# A Nanobody Against the Helical Face of a DUF6508 Protein

Target, a DUF6508 domain-containing protein from Acetoanaerobium (possibly one domain of it): MNNKDKKQLLINLHVPNTEYKHEVFYKALQEMDDLIGDYSKYFIDMDVDKALELTATANYELCCALLTLTLREDYWSEGSFEERYKAGQIMDIVNRMIELLE

Starting binder, a nanobody of 113 residues: DVQLQASGGGSVQAGGSLRLSCVASQNISSFVFMGWYRQVPGSQRERVALIDSGGATYAGSVEGRFTISRDNAKNSIYLQMNNLKPEDSAVYYCRAESLDSYWGQGTQVTVSS

Structure prediction before any mutation:
């Protein structure tokens, strides 16, 4: 998928005031081939809150790892993805990815 | 074609305040986000603040001191800059994002000690 198509897909995640939909973000990363299966290598000795502090200066690959991390976090901490989405932390990663694709 | 006009820069003493304005040539509700960025000569342009439909986010160095806001009726975003520090001195650019990226011409902010 080229960068313009990735950017459009990321833009489409900006659905205002919609209920949490974990699978939408997962499918978007999967379609872009940007799921980072070994994401844990980026966050040695770091909890999710600490990792998310990296967002503002992250490169594209690190953003993909951050988004994968938050999607996987919901597996062991049910509801965490929705909480982070409502706190604006998920869309902060998405907006950083959009910034980097131009 | 989208045009962004940034203004409100100037010189101020440390501890002072400035308000930046960015006026877009079209309806800003059509953008996925808008934001303020700054650049010091010899450095890369960095994000200061960003606003989308879900709210505002800030760089850690300005959080609590700067506030981004939006006025859809005036096709404008603003950056209220309080408790300014010499390290805030830079050229400030506004950005609007859709499928394409649009940038304003920049406005200089100079903070003296």
């Amino acid at each position: 998928m080229n960068n313009k198509d990735k950017k459009q897909l990321l833009i489409n995640l900006h659905v205002p005031n919609t209920e949490y939909k974990h699978e939408v973000f997962y499918k978007a990363l999967q379609e872009m081939d940007d799921l980072i299966g070994d994401y844990s290598k980026y966050f040695i000795d770091m909890d999710v809150d600490k990792a998310l502090e990296l967002t503002a200066t992250a490169n594209y690959e690190l953003c993909c790892a951050l988004l994968t991390l938050t999607l996987r976090e919901d597996y062991w901490s049910e509801g965490s993805f929705e909480e982070r989405y409502k706190a604006g932390q998920i869309m902060d990663i998405v907006n950083r990815m959009i910034e980097l694709l131009e | 074609d989208v045009q962004l006009q940034a203004s409100g820069g100037g010189s101020v003493q440390a501890g002072g305040s400035l308000r930046l304005s960015c006026v877009a040539s079209q309806n800003i509700s059509s953008f996925v986000f808008m934001g303020w960025y700054r650049q010091v000569p010899g450095s890369q342009r960095e994000r200061v603040a960003l606003i989308d439909s879900g709210g505002a986010t800030y760089a850690g160095s300005v959080e609590g001191r700067f506030t981004i806001s939006r006025d859809n009726a005036k096709n404008s975003i603003y950056l209220q800059m309080n408790n300014l520090k010499p390290e805030d001195s830079a050229v400030y650019y506004c950005r609007a994002e859709s499928l394409d990226s649009y940038w304003g011409q920049g406005t200089q902010v100079t903070v003296s000690s």

Residues are numbered sequentially along each chain, not by an antibody scheme.

## The site

The nanobody sat against two helical stretches of the target. One carried Lys4, Lys7, Gln8, Ile11 and His14; the other ran from Met91 to Glu99, with Glu102 just beyond. The surface was mixed: greasy at Ile11 and Ile98, basic at Lys4 and Lys7, acidic at Asp92, Glu99 and Glu102.

In the starting design, binder Val32 and Phe33 (CDR1) covered Ile11, His14, Asn95, Ile98 and Glu99. Asp52 (CDR2) hydrogen-bonded to Asn95. In CDR3, Arg95 lay against Glu99, Glu97 formed a salt bridge with Lys7, and Leu99 rested on Lys4 and Gln8. The framework residues Tyr37 and Arg47 also reached Glu99.

A structure prediction model produced all the structures and binding outcomes described here; none was measured in a laboratory.

## The base of CDR3 and the outer edge of CDR2

Round 1 made the substitution Arg95 to Asn. The arginine had lain against target Glu99. Per the run, the change appeared to compromise binding, so the starting design remained the best design so far. The model gave no reliable placement for Asn95. A likely reason is the loss of a positive charge beside an acidic patch.

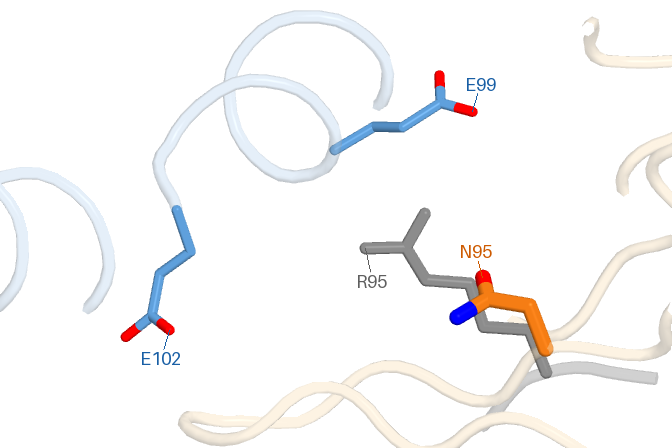
Close-up of Arg95 to Asn near target Glu99 and Glu102, with the old side chain gray, the new one orange and target residues blue. These views use one predicted model apiece and draw its polar contacts as dashes; a bond that most other predictions lack is treated as absent in the text.

Round 2 changed Ser53 to Thr, in CDR2. The serine had no steady contact with the target. Against the target, the Thr53 variant was predicted to perform on par with the best design so far, and it was not carried forward. Threonine made no steady contact either, which fits a small, conservative change at the rim.

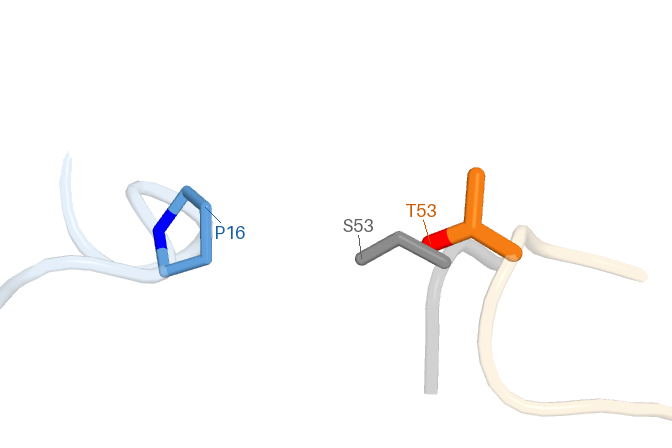
Close-up of Ser53 to Thr, with target Pro16 nearby.

Round 3 paired Glu97 to Lys with Leu99 to Tyr. Glu97 had packed on Lys7 and Ile98 and bridged to Lys7; Leu99 had covered Lys4 and Gln8, while its backbone hydrogen-bonded to Lys7. Once both were made, the binder was predicted to grip the target more loosely than the best design so far, which stayed in place. Neither new side chain was placed with confidence. Lys97 would have set like charges together near Lys7, but the pair cannot be separated.

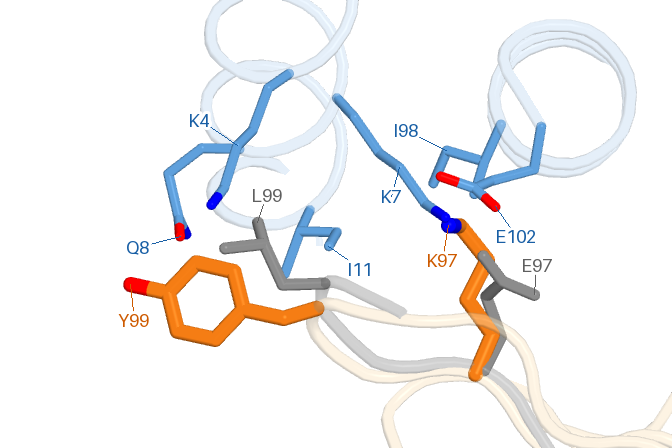
Close-up of Glu97 to Lys and Leu99 to Tyr, laid onto the earlier pose, near target Lys4, Lys7, Gln8, Ile11, Ile98 and Glu102.

Round 4 returned to Arg95, this time changing it to His. The arginine still lay against Glu99. It seemed that the substitution, placed in the best design so far, was strongly unfavorable to predicted binding, and it was dropped. His95 had no dependable position. Histidine is mostly uncharged at neutral pH, so weakened attraction to the acidic patch is again a plausible cause.

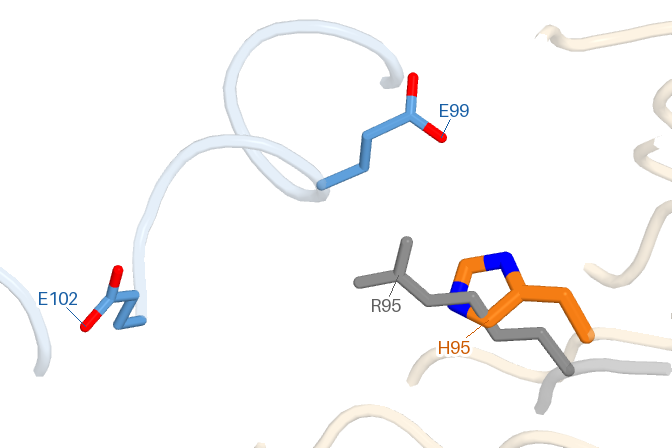
Close-up of Arg95 to His near target Glu99 and Glu102.

Round 5 combined Ser53 to Ala with Asp100 to Leu. Ser53 had no steady contact, and Asp100, in CDR3, only grazed Lys7. The double change seemed to hurt predicted binding badly, and the starting design was kept. The new residues could not be placed reliably. Losing an acid near a lysine may have contributed, though the round does not isolate either substitution.

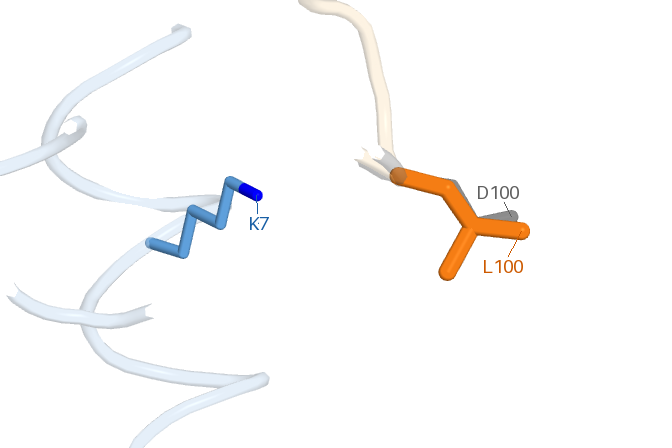
Close-up of Asp100 to Leu, laid onto the earlier pose, near target Lys7.

## The middle of CDR2 and the tip of CDR3

Round 6 changed Asp52 to Pro. The aspartate had hydrogen-bonded to Asn95. Carrying Pro52, the binder formed a predicted interaction stronger than that of the best design so far, and it took over that role. Yet Pro52 only brushed Asn95, and Arg47 lost its salt bridge with Asp92. The contacts therefore do not explain the gain; removing a negative charge near the target's Asp92 may have helped.

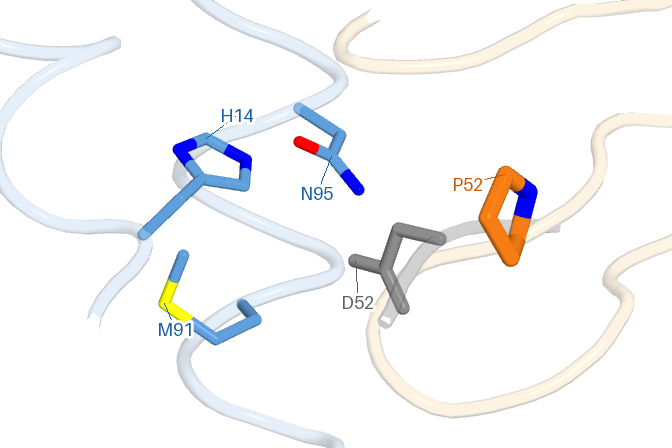
Close-up of Asp52 to Pro near target His14, Met91 and Asn95.

Round 7, built on the Pro52 design, changed Ser98 to Pro. This CDR3 serine had touched Lys7 and Ile11 only lightly. Per the run, the substitution appeared to compromise binding severely, and Ser98 was retained. No trustworthy contacts emerged for Pro98. Proline is rigid and lacks a backbone N–H, so it may have disturbed the loop.

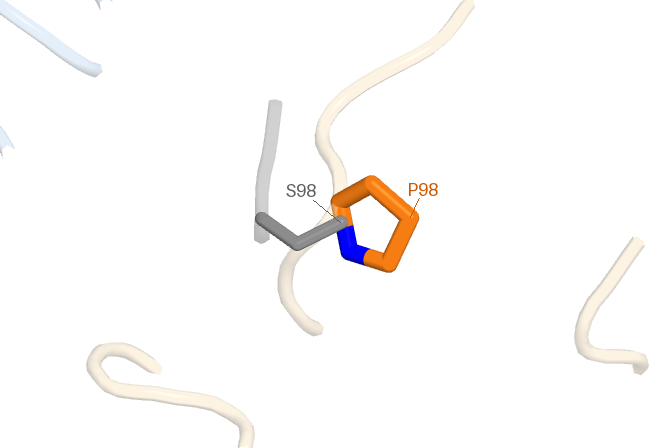
Close-up of Ser98 to Pro, laid onto the earlier pose, with no target residue close enough to be drawn.

Round 8 changed Ala56 to Thr, in CDR2. The alanine had no steady contact with the target. Against the target, the Thr56 variant was predicted to perform better than the best design so far, and it was carried forward. Both the side chain and the backbone of Thr56 hydrogen-bonded to Asp92, joined by the backbones of Gly54 and Gly55. The added hydroxyl, a polar partner for an acid, likely mattered.

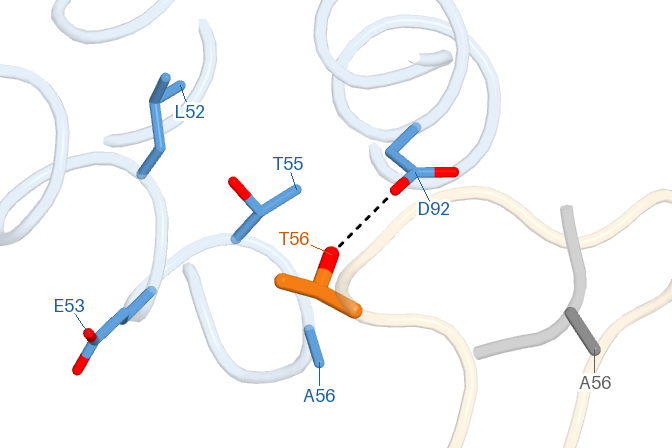
Close-up of Ala56 to Thr, with the old binder laid onto the new pose, near target Leu52, Glu53, Thr55, Ala56 and Asp92.

## The CDR3 ridge over Lys7

Round 9 changed Glu97 to Met in the design with Pro52 and Thr56. Glu97 packed on Lys7 and Ile98 and held its salt bridge to Lys7. Once the substitution was made, the binder was predicted to grip the target far more loosely than the best design so far, so Glu97 stayed. Met97 still packed on both residues, and Leu99 now packed on Lys7, but the salt bridge was gone, as were the backbone hydrogen bonds from Gly54, Gly55 and Thr56 to Asp92. Lost polar contacts may account for the drop in this setting.

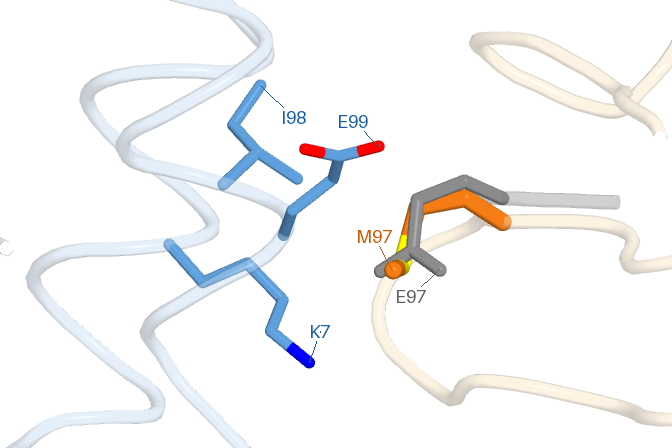
Close-up of Glu97 to Met near target Lys7, Ile98 and Glu99.

Round 10 repeated Ser98 to Pro, now with Thr56 present. Ser98 still made only light contact with Lys7 and Ile11. It seemed that the substitution was again strongly unfavorable to predicted binding, and it was set aside. Pro98 had no firm placement, and proline's stiffness remains a reasonable suspect.

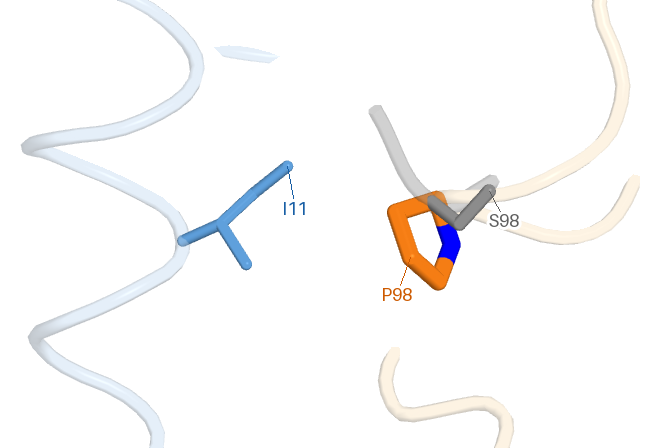
Close-up of Ser98 to Pro, laid onto the earlier pose, near target Ile11.

Round 11 changed Glu97 to Arg, replacing the acid that packed on Lys7 and Ile98 and bridged to Lys7. The change seemed to hurt predicted binding badly, and Glu97 was kept. The model was unsure where Arg97 belonged. Repulsion between arginine and Lys7 is the simplest inference.

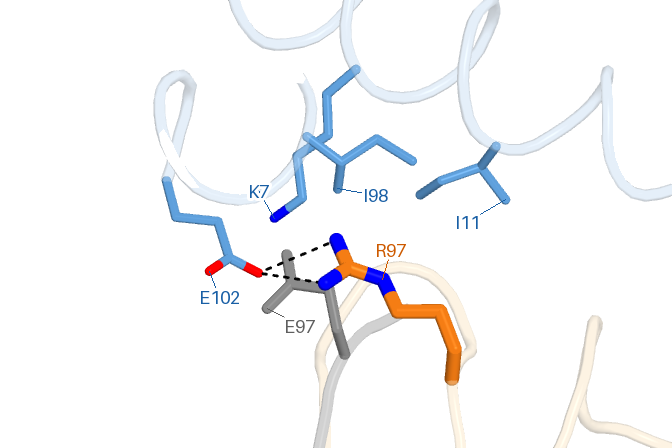
Close-up of Glu97 to Arg near target Lys7, Ile11, Ile98 and Glu102.

Round 12 changed Leu99 to Trp. Leu99 packed on Lys4, Gln8 and Ile11, and its backbone hydrogen-bonded to Lys7. Carrying Trp99, the binder formed a predicted interaction far weaker than that of the best design so far, which was left unchanged. Trp99 packed only on Gln8, and Phe33 and Arg95 both lost their packing on Glu99. The larger ring system probably did not fit the space leucine had filled.

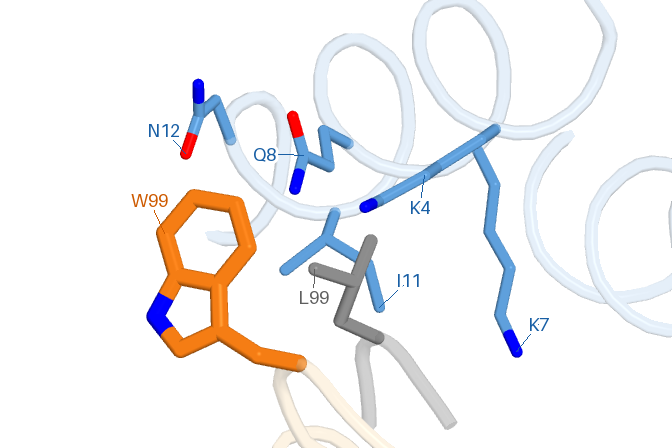
Close-up of Leu99 to Trp near target Lys4, Lys7, Gln8, Ile11 and Asn12.

## Phe33 and its neighbors

Round 13 joined Phe33 to Tyr with Arg95 to Tyr. Phe33 packed on Asn95, Ile98 and Glu99; Arg95 packed on Glu99 and formed a salt bridge with Glu102. Per the run, the pair appeared to compromise binding severely, and neither was adopted. No dependable contacts were available for either tyrosine. Losing arginine's charge is one possible cause, but the effects cannot be divided.

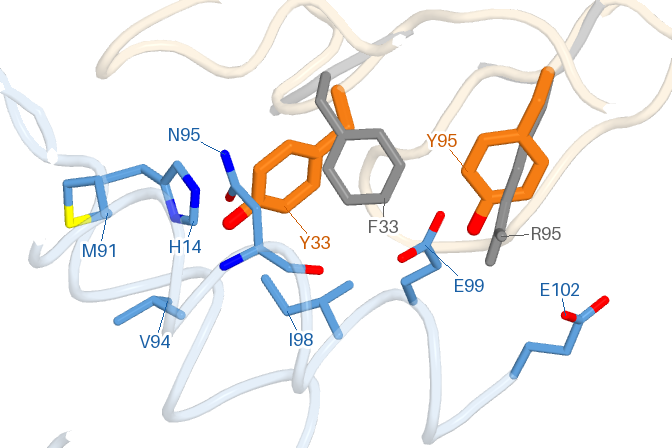
Close-up of Phe33 to Tyr and Arg95 to Tyr, laid onto the earlier pose, near target His14, Met91, Val94, Asn95, Ile98, Glu99 and Glu102.

Round 14 changed Phe33 alone, to His. The phenylalanine packed on Asn95, Ile98 and Glu99. Against the target, the His33 variant was predicted to perform far worse than the best design so far, so Phe33 stayed. His33 was not confidently positioned. A more polar ring is probably a poor match for the greasy surface of Ile98.

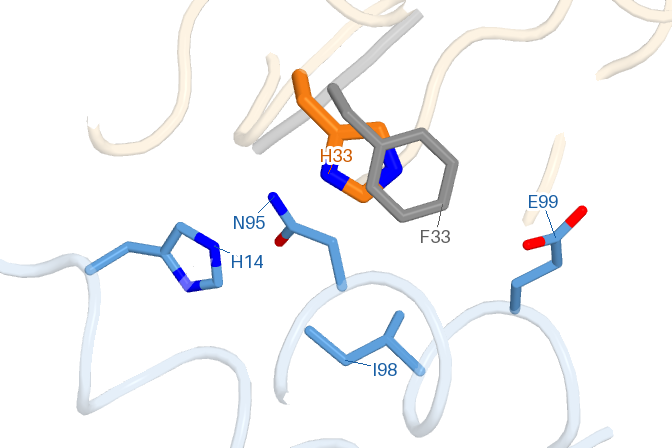
Close-up of Phe33 to His near target His14, Asn95, Ile98 and Glu99.

Round 15 changed Asp100 to Glu. The aspartate lightly touched Lys4 and Lys7. Once the substitution was made, the binder was predicted to grip the target more loosely than the best design so far, and Asp100 was retained. Glu100 grazed only Lys7, Leu99 lost its packing on Lys4, and the backbones of Gly55 and Thr56 lost their hydrogen bonds to Asp92. Charge was preserved, so the extra length may be to blame.

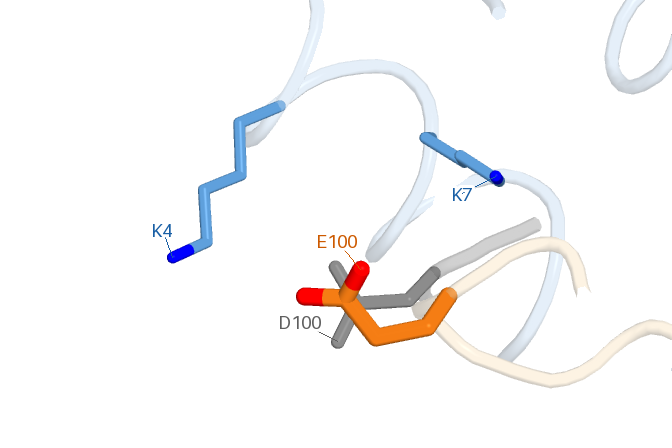
Close-up of Asp100 to Glu near target Lys4 and Lys7.

Round 16 changed Leu50 to Gly, in CDR2. The leucine made only slight contact with Glu99. It seemed that the substitution was strongly unfavorable to predicted binding, and it was rejected. Gly50 had no reliable pose. So slight a contact does not explain so large a loss; glycine's flexibility may have unsettled the loop.

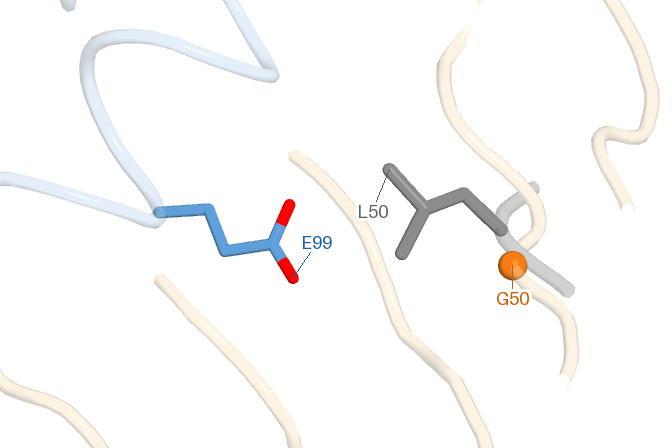
Close-up of Leu50 to Gly near target Glu99.

## CDR1, CDR2 and CDR3 across the two helices

Round 17 combined Phe33 to Leu with Pro52 to Tyr. Phe33 packed on Asn95, Ile98 and Glu99, while Pro52 had no steady contact. The pair seemed to help predicted binding, and both were carried forward. Leu33 kept Asn95 and Ile98, and Tyr52 packed on His14 and Met91. Thr57 and Arg95 gained hydrogen bonds, to Asp92 and to the backbone of Glu99, as did the backbone of Ser98, to Lys7. The CDR2 backbone bonds to Asp92 disappeared. Tyr52's new packing surface is a likely contributor, but the two substitutions were not tested apart.

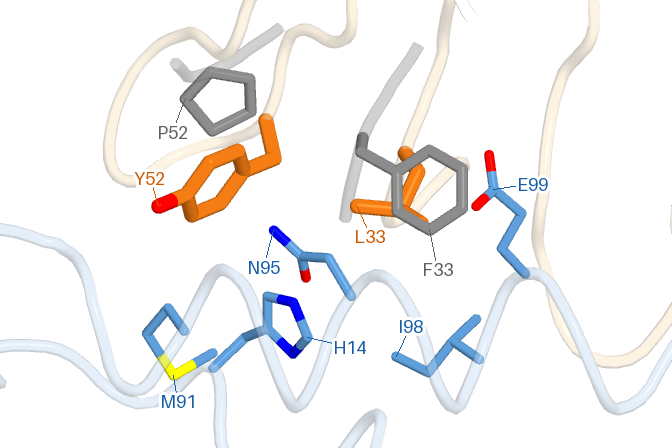
Close-up of Phe33 to Leu and Pro52 to Tyr near target His14, Met91, Asn95, Ile98 and Glu99.

Round 18 combined Glu97 to Met with Ser98 to Gly. Glu97 held its salt bridge to Lys7, and the backbone of Ser98 hydrogen-bonded to the same lysine. Carrying both, the binder formed a predicted interaction stronger than that of the best design so far, and it replaced that design. Met97 packed on Glu99, and Gly98 kept the backbone bond to Lys7. Arg95's packing on Glu99 and Leu99's backbone bond to Lys7 were lost. The contact changes do not clearly explain the gain; glycine's flexibility may have helped the loop adjust.

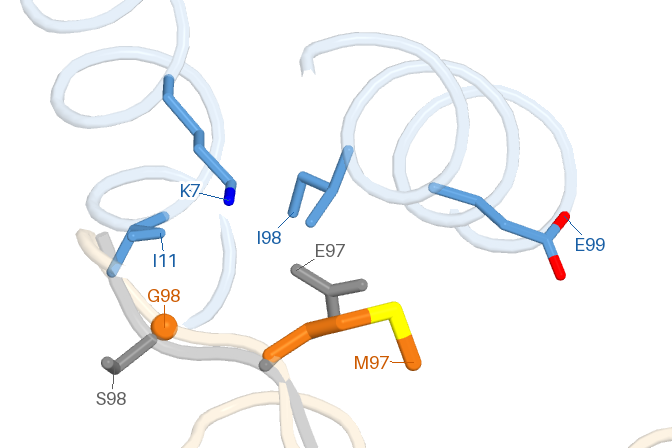
Close-up of Glu97 to Met and Ser98 to Gly near target Lys7, Ile11, Ile98 and Glu99.

The last design was the best overall, predicted to bind far better than the start. It carried Leu33, Tyr52, Thr56, Met97 and Gly98: DVQLQASGGGSVQAGGSLRLSCVASQNISSFVLMGWYRQVPGSQRERVALIYSGGTTYAGSVEGRFTISRDNAKNSIYLQMNNLKPEDSAVYYCRAMGLDSYWGQGTQVTVSS

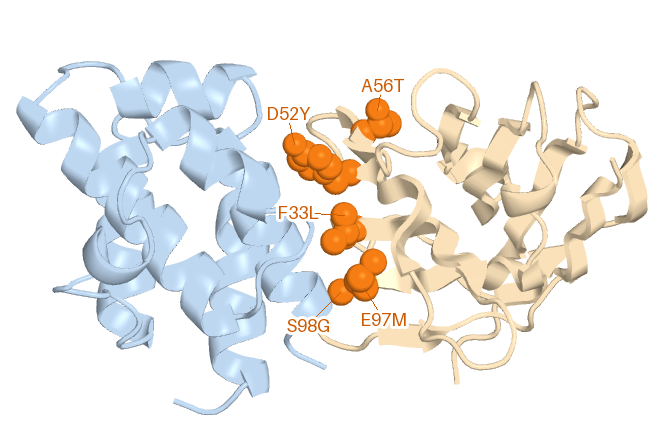
The whole final complex, with the target pale blue, the binder pale orange and the side chains that differ from the start shown as orange spheres.

## What this target wants from a binder

The predictions favor a binder that matches the site's patches one by one. Position 95 should stay arginine: it serves the acidic end at Glu99 and Glu102, and asparagine and histidine each lowered predicted binding, as did tyrosine in a pair. Position 99 favors leucine over Lys4 and Gln8; tryptophan was much worse, and tyrosine failed in company with another change.

Position 33 favors a greasy side chain against Ile98. Phenylalanine served, leucine was accepted within a winning pair, and histidine was poor. At position 52, proline improved on aspartate, and tyrosine, paired with Leu33, added packing on His14 and Met91. Threonine at 56 is favored over alanine, although its contacts with Asp92 shifted in later designs.

Position 97 depends on its surroundings. Arginine near Lys7 is best avoided. Methionine was much worse alone but was accepted later alongside Gly98, after positions 33 and 52 had changed. Position 98 needs a backbone that can reach Lys7: avoid proline, while glycine's own share of the gain remains unproven. Keep aspartate at 100, near Lys4 and Lys7, since even glutamate was worse, and keep leucine at 50. Position 53 offers little: threonine there changed nothing.